# Reshaping a minibinder for a ribosomal subunit interface protein

The starting design is an 86-residue minibinder aimed at a ribosomal subunit interface protein from unclassified Bacteroidota, possibly a single domain of it. All structures and binding effects here come from computation, not experiment.

Target sequence: MKVDIQSIHFDADKKLLAFISEKLEKVNTFHTGIKSADVYLRIEKDAEKENKAVEVKLNMNGIDVFAKEHSSTFEAATDLVLDKVVAQVKKHKEKLQAKSS

Starting binder: SPLRELISILFNLAILYYKKGNKKLGKLAEEMMEYIQDFQFDEVDEKTMKKLYKDAKEVVDEANKISGTKYKLIRTKDGRFKLIKL

The binder lays two helices across the target's strands. On helix 1, R4 rests against target I63 and D64, F11 and I15 meet target Y40, and Y18 hydrogen-bonds to target R42. On helix 2, E30, M33, E34 and Q37 gather around target F66, while F41 reaches K91 and H92 on a target helix.

Every change is made in the binder. Each trial builds on the best design so far, called the reference, and is compared with it.

## Trial 1: I7H and Q40R

Are I7H and Q40R together a gain or a loss for binding?

Result: Seemingly a large loss, so neither is kept. In helix 2, Q40 lies against target I63 and hydrogen-bonds to the backbone of target D64. Arginine gives up both contacts and only grazes target K91. In helix 1, H7 presses closer to target D64 than isoleucine does, but binder S1 loses its backbone bond to target G62. Weaker anchoring along this edge may be the cause, though neither change is tested alone.

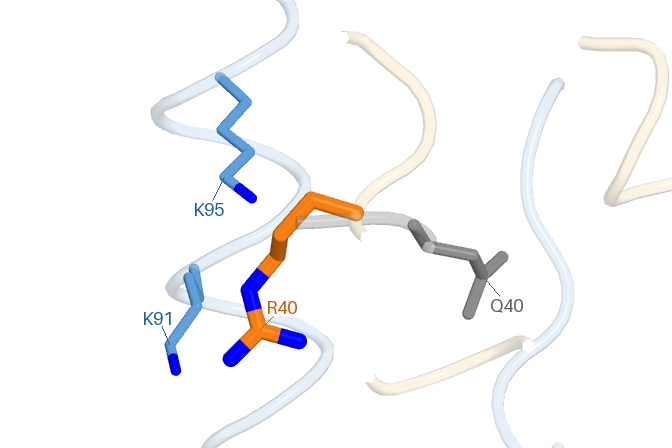
Q40R near target K91 and K95, with the old binder laid onto the new pose: old side chain gray, new one orange, target residues blue. Throughout, dashed lines are the polar contacts of just the one model drawn; the text counts only contacts that most of the models share.

## Trial 2: G21W

Could G21W strengthen the binder's hold on the target?

Result: Yes, it likely boosts binding, and G21W enters the reference. G21, in helix 1, has no side chain and no lasting contact. Tryptophan reaches target H9 and K45, and binder Y18 gains a backbone hydrogen bond to target H9. The broad ring probably extends the interface over unused surface.

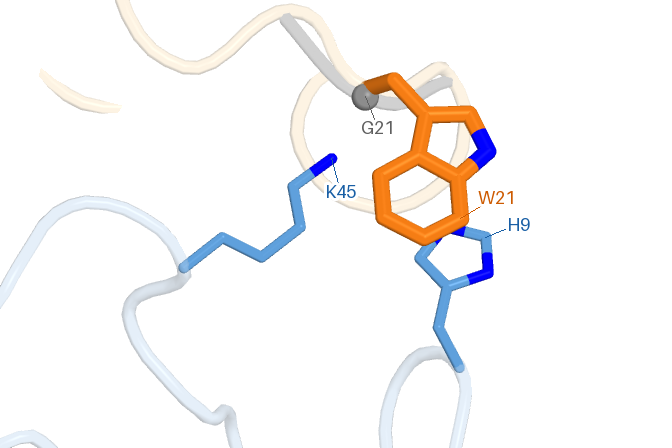
G21W with target H9 and K45.

## Trial 3: E34Y

What would you expect E34Y to do to binding strength?

Result: Probably strengthen it greatly, so E34Y is carried forward. Glutamate at this helix 2 position touches only target F66. Tyrosine lies against target E55, F66 and A67, and hydrogen-bonds to E55 and to the backbone of A67 and K68. Binder I7 also comes to rest on target F66. The site seems to suit a ring with a polar tip, and removing a negative charge near target E55 may help too.

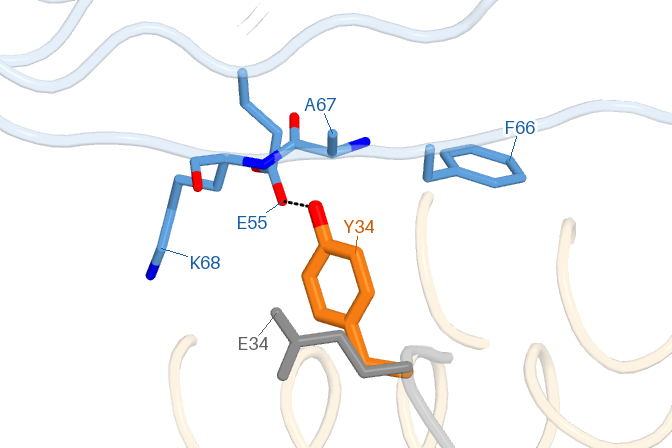
E34Y with target E55, F66, A67 and K68.

## Trial 4: K23R

True or false: K23R raises affinity for the target.

Result: False; predicted affinity stays about level, and K23 remains. Both side chains reach from helix 2 to touch target D46 and form a salt bridge with it. Either positive group appears adequate for this loop contact.

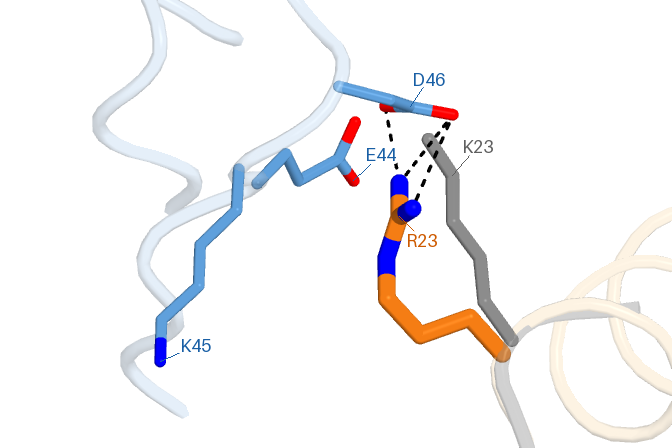
K23R with target E44, K45 and D46.

## Trial 5: F41N

How would F41N change the interaction with the target?

Result: It is predicted to weaken it sharply, and the reference stands. From helix 2, F41 nestles among target I63, K91 and H92. Asparagine replaces that packing with a hydrogen bond to target H92 and a backbone bond to target K99. These polar links probably cannot repay the loss of a large ring buried between strand and helix.

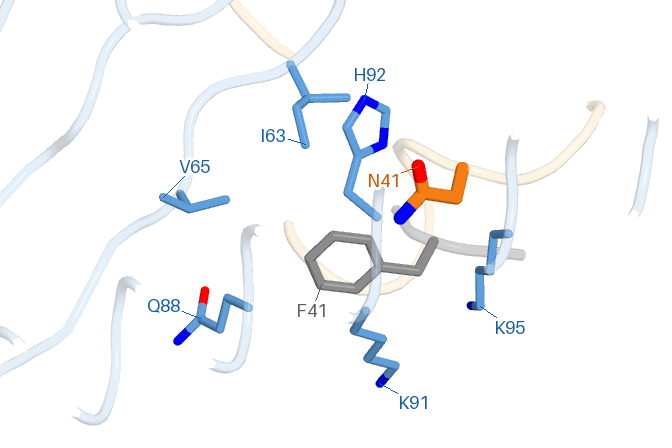
F41N with target I63, V65, Q88, K91, H92 and K95.

## Trial 6: M33K

Does M33K give tighter, looser or the same binding?

Result: Much looser, by prediction, so M33 stays. This helix 2 methionine leans on target F66. With lysine, the complex has no reliable modelled arrangement, so new contacts cannot be read. One plausible reason is the cost of placing a charge in a nonpolar contact.

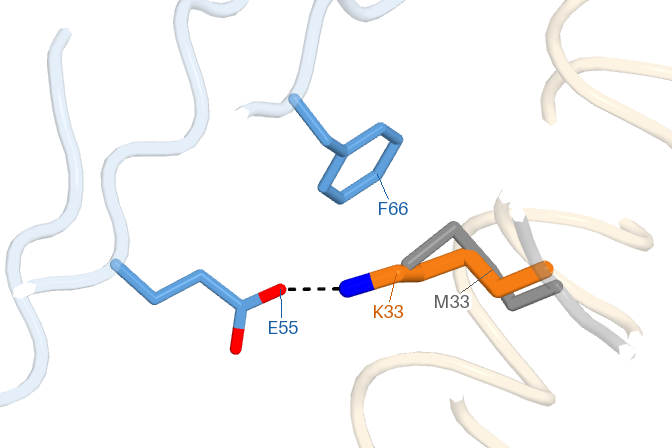
M33K with target E55 and F66.

## Trial 7: I15V

Is I15V a gain or a loss for binding?

Result: Seemingly a heavy loss, and it is dropped. I15, in helix 1, spans target I8 and Y40. Valine, one carbon smaller, reaches only Y40. Binder I7 also leaves target F66, and binder Y34 loses its hydrogen bond to target E55. The extra carbon may help seat the binder well beyond this one spot.

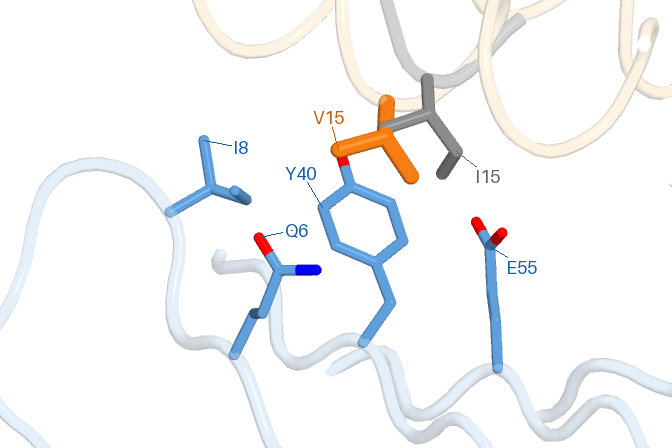
I15V with target Q6, I8, Y40 and E55.

## Trial 8: D42N

Could D42N improve binding?

Result: No, binding likely stays level, and the aspartate is retained. Binder D42, in a loop, forms a salt bridge with target K95, which neutral asparagine merely brushes. The bridge seems to add little, as is common for charge pairs exposed to water.

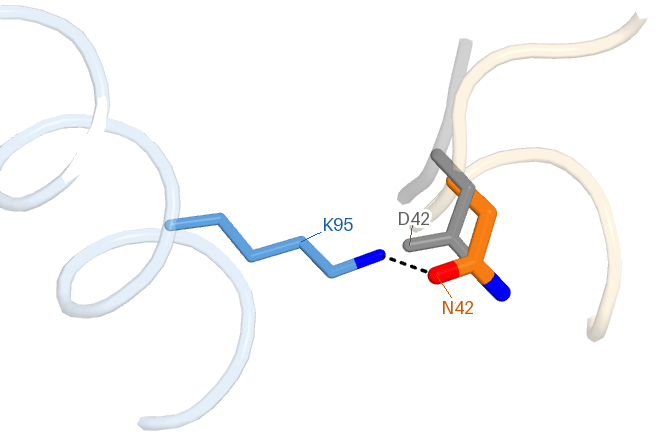
D42N with target K95.

## Trial 9: A14K and Y18E

What should A14K and Y18E together do to binding strength?

Result: Probably weaken it, so the pair is set aside. Both lie in helix 1. A14 has no regular target partner, whereas lysine forms a salt bridge with target E55 but sits close to the positive target residues R42 and K68. E18 trades tyrosine's packing on target R42 for a salt bridge and keeps the backbone bond to target H9. Repulsion around K14 could outweigh the new bridges, but this trial cannot separate the changes.

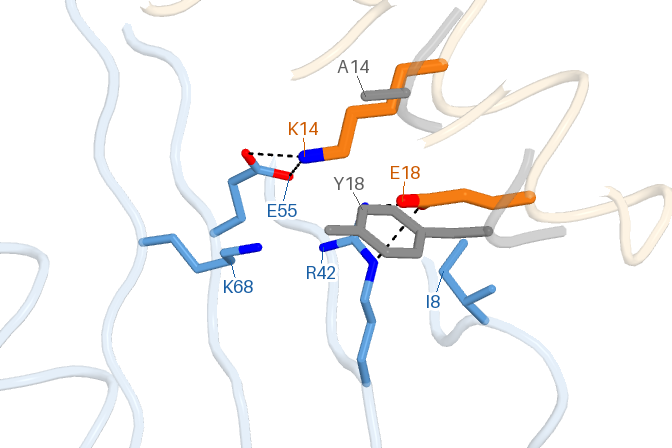
Y18E and A14K with target I8, R42, E55 and K68.

## Trial 10: R4A

True or false: R4A increases affinity.

Result: False; computed affinity falls steeply, and the reference is unchanged. In the reference, R4 of helix 1 hydrogen-bonds to target N59, lies along G62, I63 and D64, and forms a salt bridge with D64. Alanine still touches target I63 and D64 but makes neither polar link. This end of the helix appears to need a long, positive side chain.

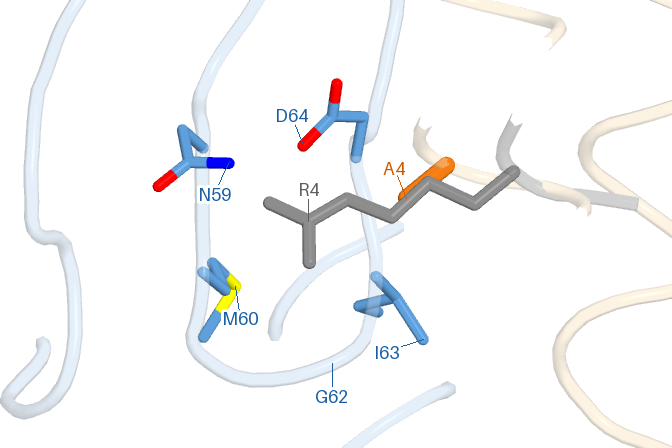
R4A with target N59, M60, G62, I63 and D64.

## Trial 11: R4K and Y18E

How would R4K with Y18E alter the interaction?

Result: The pair is expected to strengthen it, and both join the reference. K4 preserves the links to target N59 and D64 and adds a hydrogen bond to the backbone of target M60. E18 forms a salt bridge with target R42 while touching I8 and R42. Elsewhere, binder F41 gains contact with target Q88 and K95, while binder I15 leaves target I8 and binder W21 leaves target H9.

Both new side chains complement nearby charges, but neither can take sole credit. Because Y18E also appears in trial 9, A14K becomes the likelier cause of that setback.

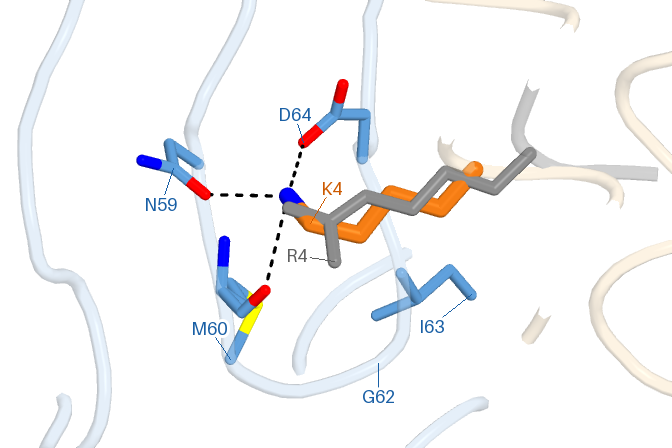
R4K with target N59, M60, G62, I63 and D64.

## Trial 12: Q40Y

What is the verdict on Q40Y: tighter, looser or the same?

Result: Far looser in the prediction, so Q40 stays. Tyrosine keeps glutamine's contact with target I63 and its bond to the backbone of target D64, and also packs against D64. However, binder I7 parts from target F66, and binder Y34 loses its bond to target E55. The local contacts do not explain the decline; the bulkier ring may shift how the binder sits.

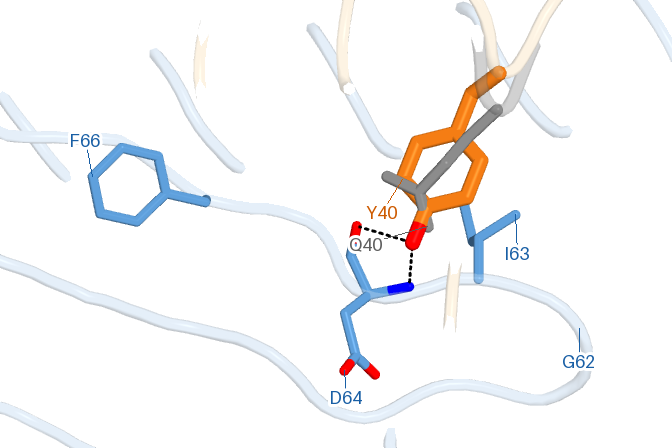
Q40Y with target G62, I63, D64 and F66.

## Trial 13: F11Y

Does F11Y amount to a gain or a loss?

Result: Seemingly a large loss, and F11 is retained. From helix 1, its ring sits among target Y40, E55, K57 and F66. Tyrosine keeps the first three contacts but loses F66, and its hydroxyl finds no hydrogen-bond partner on the target. An unpaired polar group in this snug site probably costs energy or displaces the ring.

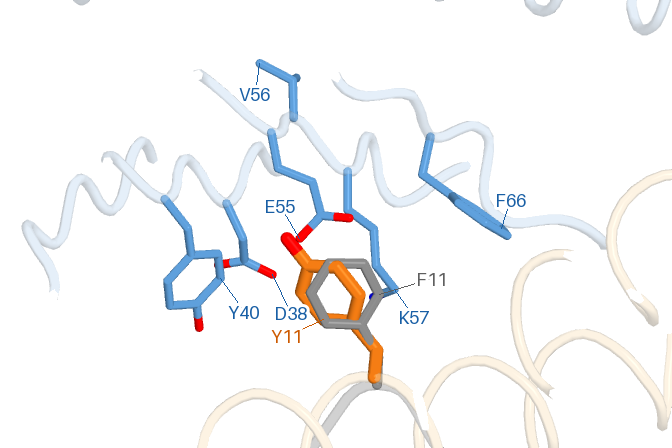
F11Y with target D38, Y40, E55, V56, K57 and F66.

## Trial 14: K19I

Could K19I boost binding?

Result: No, binding likely stays about the same, and K19 remains. This helix 1 lysine hydrogen-bonds to target Q6 and rests on target I8. Isoleucine only skims target Q6, I8 and H9, which suggests that the lysine's contacts contribute little.

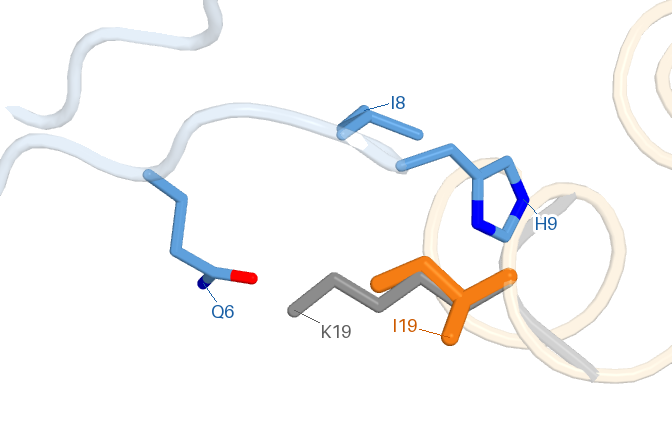
K19I with target Q6, I8 and H9.

## Trial 15: I7W

What effect on binding would you expect from I7W?

Result: Probably a severe weakening, so it is discarded. I7 fits against target F66, while the tryptophan variant yields no trustworthy placement on the target. The double ring may be too large for the space beside F66.

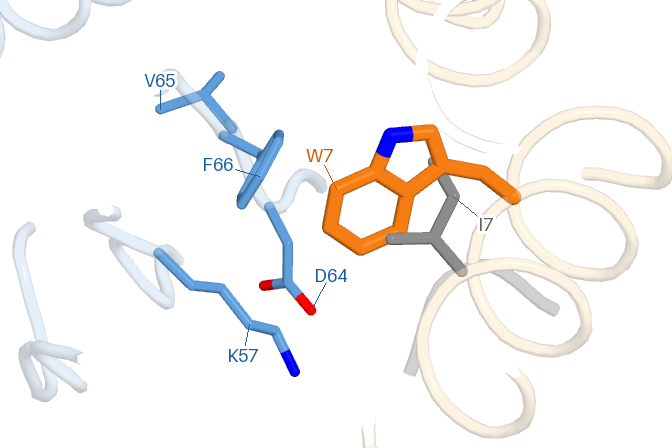
I7W with target K57, D64, V65 and F66.

## Trial 16: F11T and K23N

True or false: F11T with K23N improves affinity.

Result: False; predicted affinity drops sharply, and neither is kept. Threonine removes the ring that meets target Y40, E55, K57 and F66. Asparagine removes the charge of K23, which in this reference pairs with target E44 and lies near target R42. The variant's binding mode is uncertain. Losing the central ring is the likelier cause, especially given its sensitivity in trial 13, but the effects are not separated.

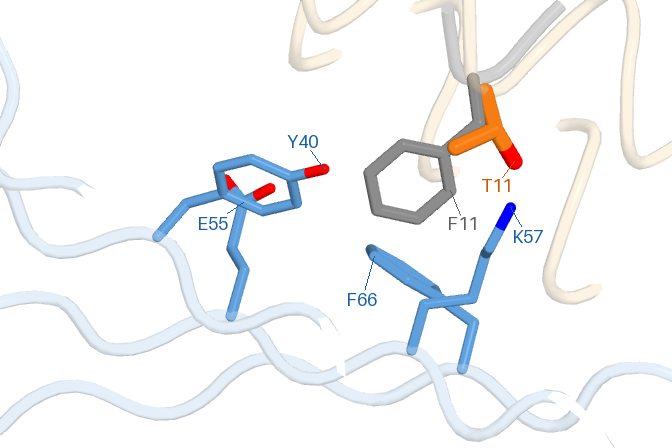
F11T with target Y40, E55, K57 and F66.

## Trial 17: M33W

How would M33W affect the interaction?

Result: It would likely weaken it greatly, so the reference holds. Methionine's contact with target F66 gives way to a complex that cannot be modelled with confidence. Since lysine also fares poorly here, the position seems to need a side chain that is both nonpolar and slender.

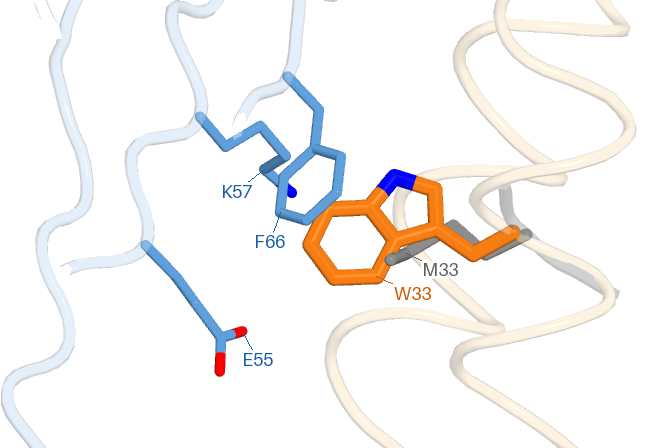
M33W with target E55, K57 and F66.

## Trial 18: E18R and K19H

Do E18R and K19H give tighter, looser or the same binding?

Result: Much looser, as computed, and both are dropped. R18 still touches target I8, keeps the backbone bond to H9 and gains a hydrogen bond to Q6, but the salt bridge with target R42 is gone. H19 gives up lysine's contacts with target Q6 and I8 and scarcely reaches H9. As position 19 tolerates isoleucine, the charge reversal near target R42 is the stronger suspect, though it is not tested alone.

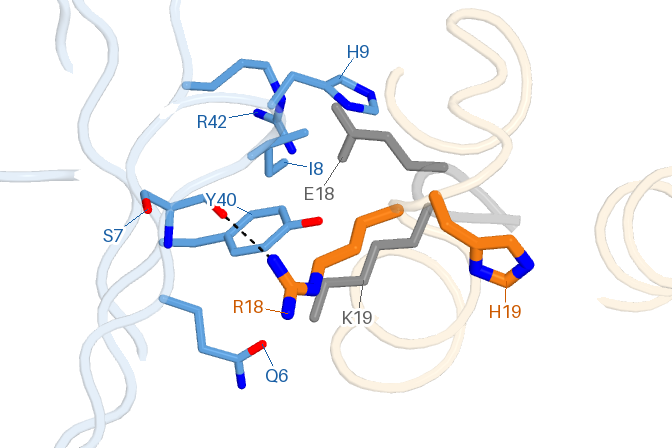
E18R and K19H with target Q6, S7, I8, H9, Y40 and R42.

## Trial 19: K4R and E30Y

Are K4R and E30Y together a gain or a loss?

Result: Seemingly a large loss, so the reference is unchanged. The variant has no dependable docked structure. K4R restores the arginine that engages target N59 and D64 in earlier references. E30Y removes a helix 2 salt bridge with target K68, along with a like-charge approach to target E55, and adds a bulky ring. Arginine's earlier fit casts more suspicion on E30Y, without proving it responsible.

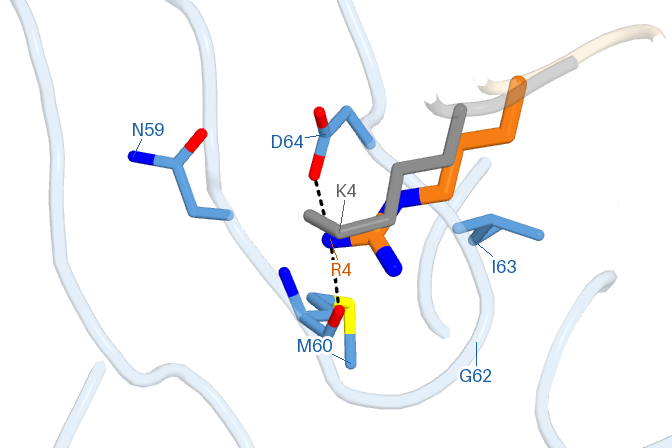
K4R with target N59, M60, G62, I63 and D64.

## The best design

The design from trial 11 is the best overall, carrying R4K, Y18E, G21W and E34Y. It is predicted to bind far better than the start, with a confidently modelled interface.

Final binder: SPLKELISILFNLAILYEKKWNKKLGKLAEEMMYYIQDFQFDEVDEKTMKKLYKDAKEVVDEANKISGTKYKLIRTKDGRFKLIKL

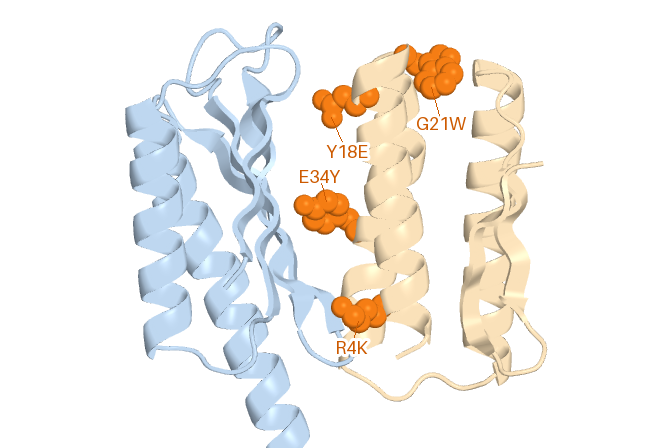
The whole final complex, with the target pale blue, the binder pale orange and the side chains that differ from the start as orange spheres.

## What this target wants from a binder

The predictions favor a closely fitted nonpolar core over target Y40 and F66: phenylalanine at binder position 11, isoleucine at 7 and 15, and methionine at 33. They also favor two further rings, a tyrosine at 34 that covers target F66 and hydrogen-bonds to target E55, and a phenylalanine at 41 between target I63 and the helix bearing K91 and H92. Tryptophan at 21 helps when introduced, although it has no steady target contact in the final model.

Around this core, the predictions favor a long positive side chain at binder position 4 for target N59 and D64, and glutamine at 40 for the backbone of target D64. Glutamate at 18 facing target R42, and at 30 facing target K68, is supported only by paired changes. Binder positions 19, 23 and 42 each accept the one substitution tried alone, with little predicted effect.

The changes to avoid, by these predictions, are extra bulk at binder positions 7, 33 and 40, smaller side chains at 4, 15 and 41, and added polarity or charge at 11 and 33. Positive charge near target R42, from binder position 14 or 18, also looks unfavorable, though less certainly.